The target is an Activator of Hsp90 ATPase homologue 1/2-like C-terminal domain-containing protein from Bacteroidota: MKTIEQKFQFNASAVTIYNMLMDSEKHSAFTESECEISAEVDGAFTAYNGYINGKNVELVNGKKIVQPWTCTDFPHDHFSTLTFNLEDNSNGCELHFTQTNVPDNQYDAINEGWFEHYWDKMEVYANEII

The starting binder is a 120-residue nanobody: QVQLQESGGGLVQAGGSLRLSCAASGRTSRYSPRAWFRQTPGKEREFVAAIFGRRDTTLYADSVKGRLTISRGNAKNTVSLQMNVLKPDDTAVYYCAAPGPFSLEDYAYWGQGTQVTVSS

Backbone model:
Amino acid sequence: MKTIEQKFQFNASAVTIYNMLMDSEKHSAFTESECEISAEVDGAFTAYNGYINGKNVELVNGKKIVQPWTCTDFPHDHFSTLTFNLEDNSNGCELHFTQTNVPDNQYDAINEGWFEHYWDKMEVYANEII
Amino acid sequence: QVQLQESGGGLVQAGGSLRLSCAASGRTSRYSPRAWFRQTPGKEREFVAAIFGRRDTTLYADSVKGRLTISRGNAKNTVSLQMNVLKPDDTAVYYCAAPGPFSLEDYAYWGQGTQVTVSS
Repeated sequence: MKTIEQKFQFNASAVTIYNMLMDSEKHSAFTESECEISAEVDGAFTAYNGYINGKNVELVNGKKIVQPWTCTDFPHDHFSTLTFNLEDNSNGCELHFTQTNVPDNQYDAINEGWFEHYWDKMEVYANEII
Repeated sequence: QVQLQESGGGLVQAGGSLRLSCAASGRTSRYSPRAWFRQTPGKEREFVAAIFGRRDTTLYADSVKGRLTISRGNAKNTVSLQMNVLKPDDTAVYYCAAPGPFSLEDYAYWGQGTQVTVSS
């Protein structure tokens, strides 16, 4: 099992990025896929037309999200754990992202996939709504 | 869902050049993986070239190495295939492809294809 750790600078505030991750309409808009998110502790979520599912286990509005997370490419009943930490700065906000318990054979695809399917798309979307 | 559109195909004499382009519509990352495949009638699609990752790593089929070059285009959300020193054996329909979420190799999205015909 491997751990992914990434940092990404957004041009939008931490609360803006938090809402993009936690609001079904915003999440669906930037991914251009079906996403359903219950934005509560113990609330379930799906993303990318059901390819991704999980639930929220810790939420600090505009600051922190912790989610057990799986996708259809993971082994049956295997969950990784995501942690999003968002901090405002002079240029917008910085995300410090970790994902623990990643299967070894999925690490490369998942690691690159966060940039392709999330950070870059979120940056484009955030720039459109500013 | 990404939609892909190829352009730049046509008829060219052996030894000539063509530049194919693949435009992606929808919300895509500028670092999204893209690949070119080709297919002749009655055969399976054959890998040609791919570009992926934040460092724009490229891969080529041995049959085209040194003659074809994949790159990201100047227009947003485009990928190009520069094809030089074309041979009649390069005649095929060329498809642009993109992988599904969190995949580097499982191509889920395909364009309609563009015909390349190389005359002897």

The site is mostly helical. The target stretch from Asp108 to Glu128 presents the acidic side chains Glu112, Glu116 and Asp120, while target Tyr48, Tyr51, Trp69, Trp114 and Tyr118 make an aromatic patch, and Ala29, Phe30 and Glu32 extend the surface. The nanobody sets CDR1 and CDR2 against the acidic residues and CDR3 against the aromatic ones. Numbering is sequential along each chain rather than by an antibody scheme.

Every structure and binding outcome here is computed, and none is measured. Each trial makes one substitution in the best design so far, the template.

The first trial is L104W in CDR3, and the variant seems, by prediction, to bind more strongly than the starting design. Leu104 touches only target Ala109, whereas the tryptophan also lies against Asp108 and Glu112. The broad indole probably covers more of the helix surface than leucine can. Trp104 is carried forward.

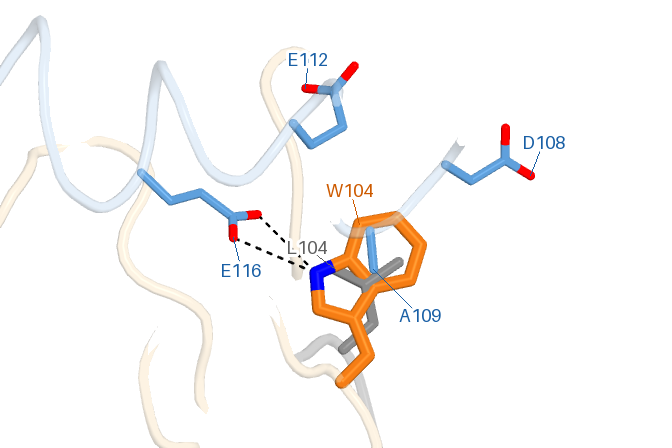
L104W with target Asp108, Ala109, Glu112 and Glu116, showing the old side chain in gray, the new one in orange and the target residues in blue. The close-ups each come from a single predicted structure, whose polar contacts are dashed; the discussion ignores those that don't recur across predictions.

Next we look at P101I, also in CDR3, and the predicted call is a large reduction in binding. Isoleucine keeps the proline's contacts with target Tyr48, Tyr51 and His117, but the backbone hydrogen bond moves from Tyr51 to His117. Binder Phe102 loses its own backbone bond to His117 and its contact with target Ile52, and binder Gln1 loses a backbone bond to target Glu32. My inference is that the proline ring holds the loop in a shape that seats its neighbour. Pro101 stays.

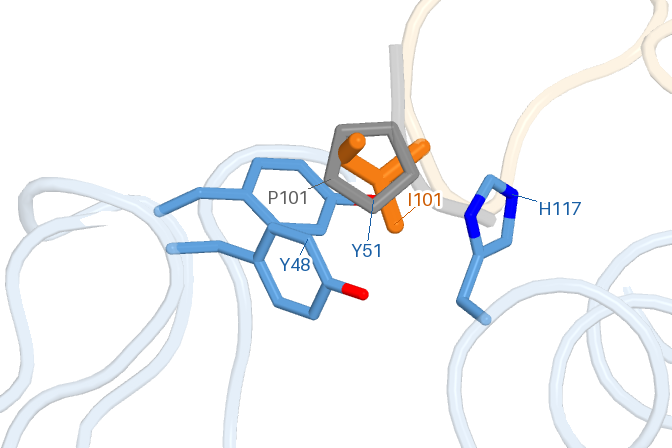
P101I with target Tyr48, Tyr51 and His117.

Set against the template, S32R in CDR1 is computed to be far worse. Ser32 hydrogen-bonds to target Glu116 in the starting design but only grazes it in this template, and the arginine variant cannot be placed reliably on the target. A positive charge might seem suited to an acidic surface, but there may be no room here for so long a side chain. The template is unchanged.

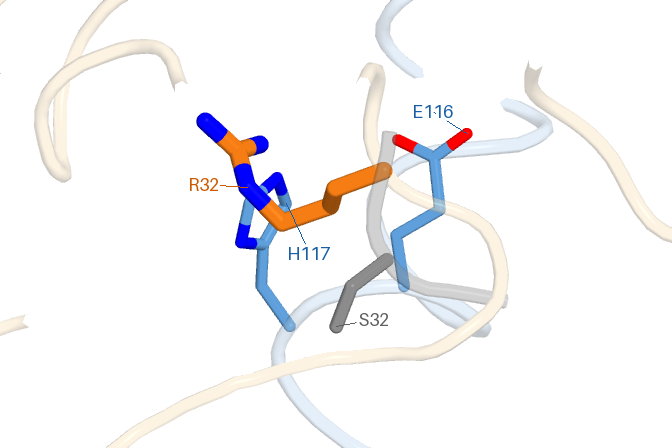
S32R laid onto the earlier design's pose, with target Glu116 and His117.

The binder carrying F52V in CDR2 is predicted to underperform the template by a wide margin. Phe52 makes only glancing contact with target Glu116, yet with valine there is no dependable model of the complex. The contacts do not explain this, though the ring might support the nanobody's own loops. Phe52 is kept.

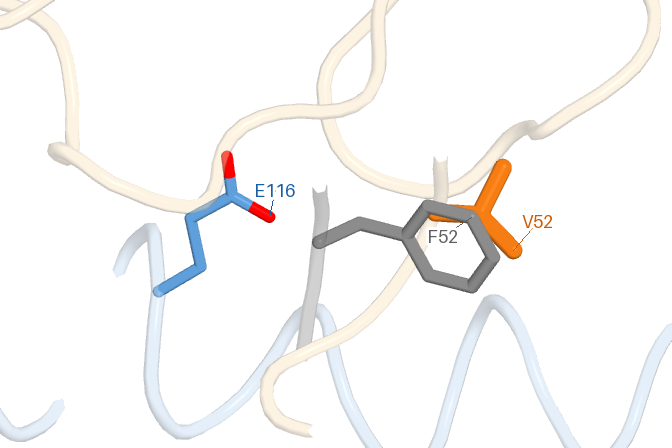
F52V with target Glu116.

R27F, in CDR1, makes predicted binding much weaker. Arg27 forms a salt bridge with target Glu128, hydrogen-bonds to the backbone of Ala29, makes a backbone hydrogen bond with Glu32, and lies along Phe30, Glu32, Lys121 and Tyr125. The phenylalanine variant finds no convincing binding mode. A phenyl ring offers packing surface but neither charge nor hydrogen-bond donors, which likely accounts for the loss. Arg27 remains.

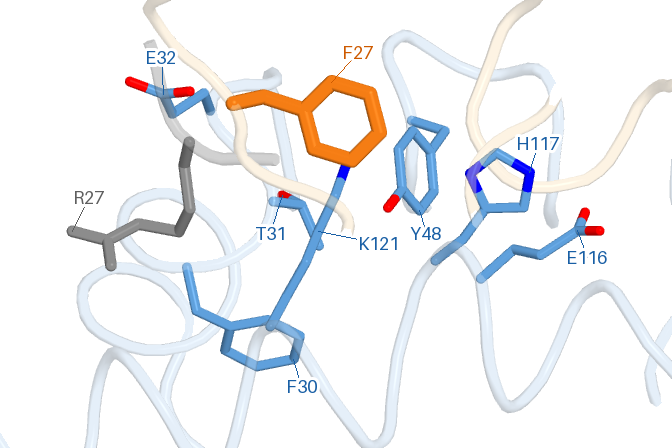
R27F laid onto the earlier design's pose, with target residues including Phe30, Glu32 and Lys121.

When W104K is applied in CDR3, the modelled hold on the target weakens. Lysine retains the contact with target Ala109 but gives up those with Asp108 and Glu112, and forms no salt bridge with either. The backbone bond between binder Gln1 and target Glu32 also goes. This position appears to reward a broad surface more than a complementary charge, and the template keeps Trp104.

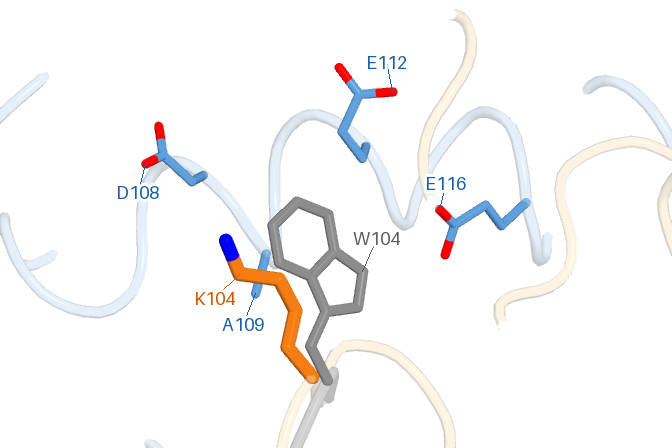
W104K with target Asp108, Ala109, Glu112 and Glu116.

It seems from the prediction that the CDR2 variant G53L binds far less strongly than the template. Gly53 makes a backbone hydrogen bond to target Glu116, and with leucine the nanobody's placement becomes uncertain. Glycine permits close approach and unusual backbone angles, and a bulky side chain could spoil either. The substitution is dropped.

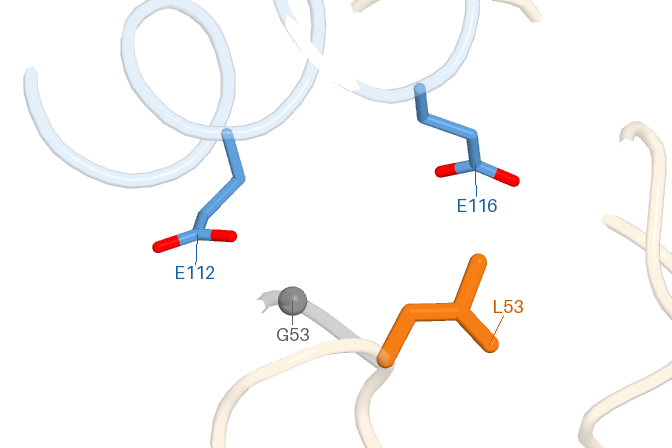
G53L with target Glu112 and Glu116.

For R27A, back in CDR1, the predicted call is sharply reduced binding. A methyl group cannot reproduce the arginine's salt bridge to target Glu128 or its reach across Phe30, Lys121 and Tyr125, and no trustworthy complex emerges. Since a small side chain fails as the aromatic one does, the trouble is probably the missing arginine interactions more than the bulk of the replacement. The template stands.

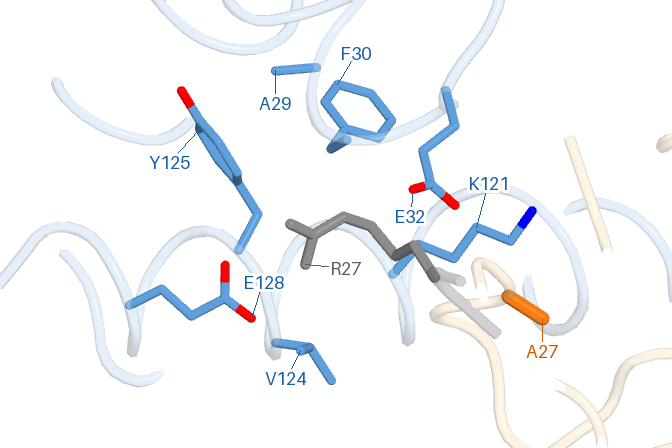
R27A laid onto the earlier design's pose, with target residues including Ala29, Phe30, Lys121, Tyr125 and Glu128.

Compared with the template, R54V in CDR2 comes out far worse in the computation. Arg54 pairs with target Glu112 through a salt bridge and a backbone hydrogen bond, and rests against both that residue and Phe115. The valine variant has no well-defined position on the target. Short and uncharged, valine presumably provides neither the ion pair nor the reach to the ring. Arg54 is retained.

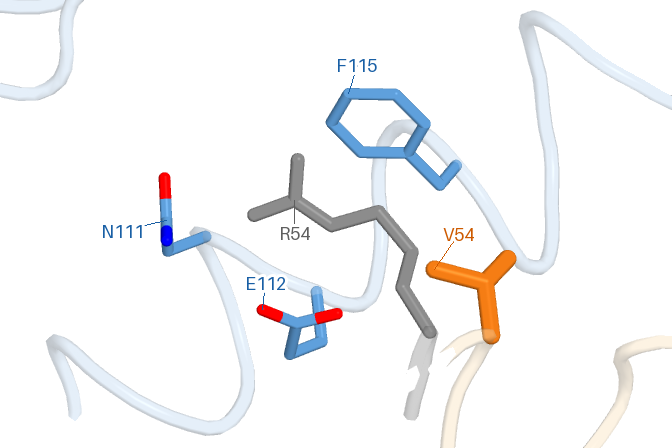
R54V laid onto the earlier design's pose, with target Asn111, Glu112 and Phe115.

With Y31E in CDR1, the binder is expected to fall far short of the template. Tyr31 lies across target Phe115, Glu116 and Asp120, while the glutamate variant cannot be placed with any assurance. The substitution removes an aromatic face and would put a carboxylate beside acidic residues, so lost packing and repulsion are both plausible causes. Tyr31 stays.

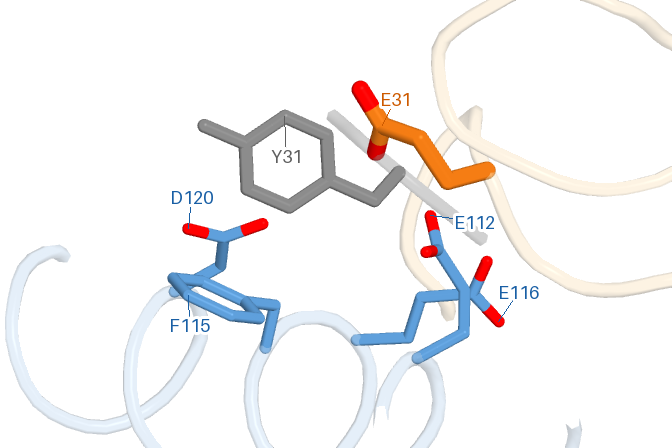
Y31E with target Glu112, Phe115, Glu116 and Asp120.

F102N, in CDR3, makes modelled binding far weaker. Phe102 sits among target Tyr51, Ile52, Trp69, Ile110, Gly113, Trp114 and Tyr118, with a backbone hydrogen bond to His117. With asparagine, the prediction settles on no clear arrangement. I read this pocket as the hydrophobic core of the interface, which a small polar amide would fill poorly. Phe102 is kept.

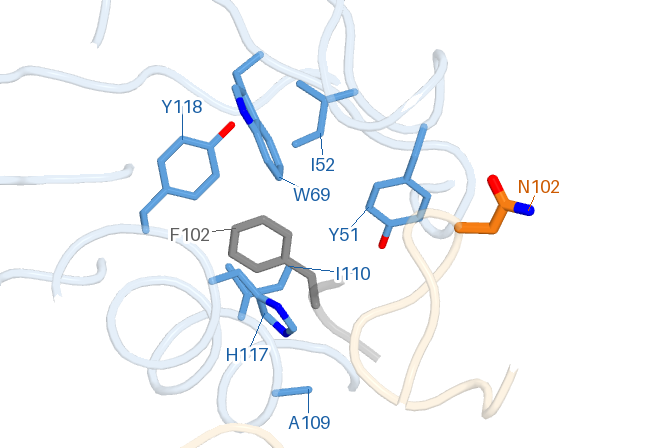
F102N laid onto the earlier design's pose, with target residues including Tyr51, Ile52, Trp69, Ile110 and Tyr118.

When S32A is applied in CDR1, binding is predicted to strengthen. Ser32 only brushes target Glu116, Ala32 has no consistent target contact, and binder Arg27 loses its packing against target Lys121, so the contacts do not account for the gain. Given the arginine result, this may be a tight spot that wants a small residue and has little use for a hydroxyl. Ala32 joins Trp104 in the template.

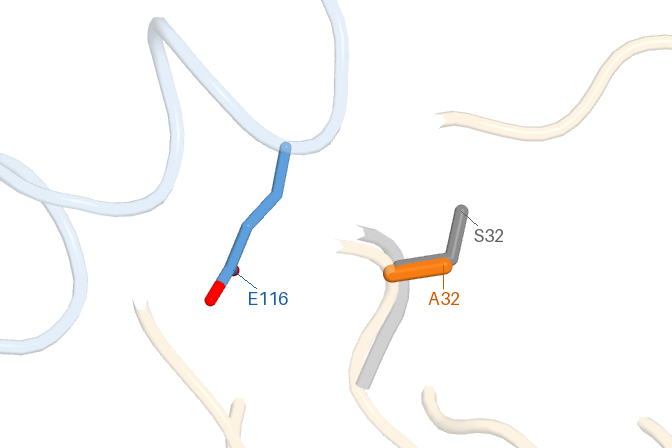
S32A with target Glu116.

The P33Y variant, at the next CDR1 position, appears in the prediction to bind more strongly than this new template. Pro33 rests against target Glu116, whereas Tyr33 makes a backbone hydrogen bond to it, and binder Trp104 gives up a hydrogen bond to the same glutamate. Proline has no amide hydrogen to donate, so the benefit may come from the backbone more than from the tyrosine ring, though no other replacement tests this. Tyr33 is carried forward.

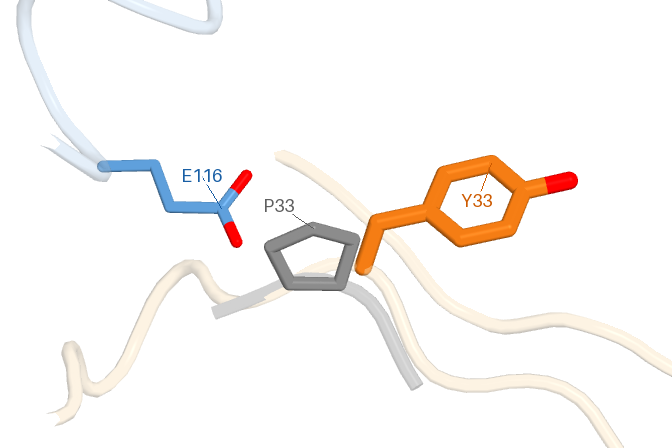
P33Y with target Glu116.

Turning to R27K in CDR1, the prediction is a large loss of binding. In this template Arg27 still bridges to target Glu128, bonds to the Ala29 backbone and lies against Phe30 and Glu32, but the lysine variant yields no reliable complex. Positive charge alone thus seems insufficient. The flat guanidinium group, able to donate hydrogen bonds in several directions, is probably what phenylalanine, alanine and lysine all fail to replace. Arg27 stays.

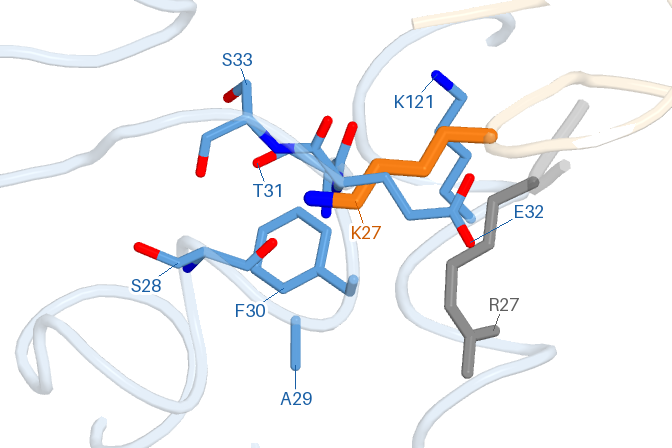
R27K laid onto the earlier design's pose, with target residues including Ala29, Phe30, Glu32 and Lys121.

Against the template, G100R in CDR3 is computed to be roughly equivalent. Gly100 scarcely reaches target His117, and the arginine gains a contact with target Tyr51. Meanwhile, binder Pro101 loses both its packing and its backbone bond with Tyr51, and binder Phe102 loses contact with target Trp69. The gain and losses seem to cancel, and the template keeps Gly100.

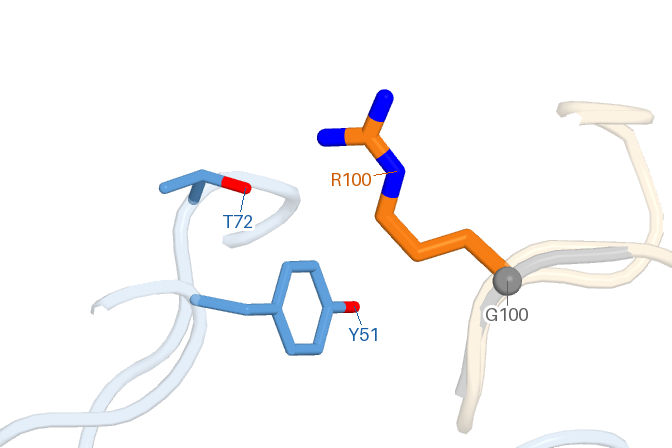
G100R with target Tyr51 and Thr72.

The best design carries L104W, S32A and P33Y, and is predicted to bind far better than the start, with a confidently modelled interface: QVQLQESGGGLVQAGGSLRLSCAASGRTSRYAYRAWFRQTPGKEREFVAAIFGRRDTTLYADSVKGRLTISRGNAKNTVSLQMNVLKPDDTAVYYCAAPGPFSWEDYAYWGQGTQVTVSS

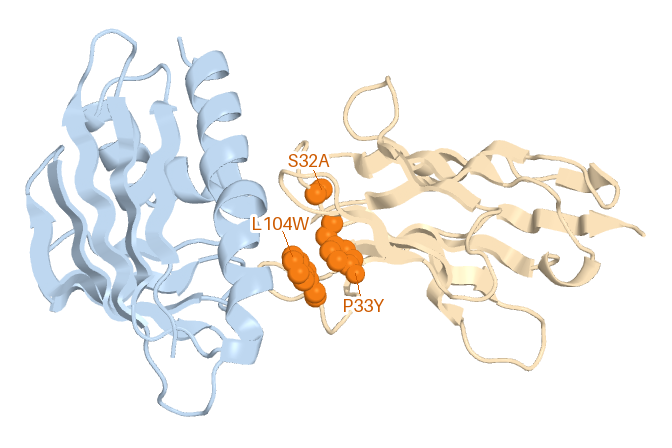
The whole final complex, with the target in pale blue, the binder in pale orange and the side chains changed by L104W, S32A and P33Y as orange spheres.

For this target, the predictions favor a hydrophobic anchor supported by specific polar contacts. In the binder's CDR3, that means Phe102 in the aromatic pocket, Pro101 beside it against target Tyr48 and Tyr51, and a broad ring at position 104 over target Asp108, Ala109 and Glu112. In the other loops, they favor arginines at binder positions 27 and 54, paired with target Glu128 and Glu112 respectively, and binder Tyr31 lying along the helix. Around target Glu116, they prefer a binder with small residues at 32 and 53 (alanine and glycine), tyrosine over proline at 33, and Phe52 left in place.

The predictions disfavor replacing binder Arg27, even with lysine, as well as a small polar residue at 102, an acid at 31, bulk at 32 or 53, valine at 52 or 54, and isoleucine at 101. Acidic as the site is, added positive charge at binder position 32, 100 or 104 brings no predicted gain.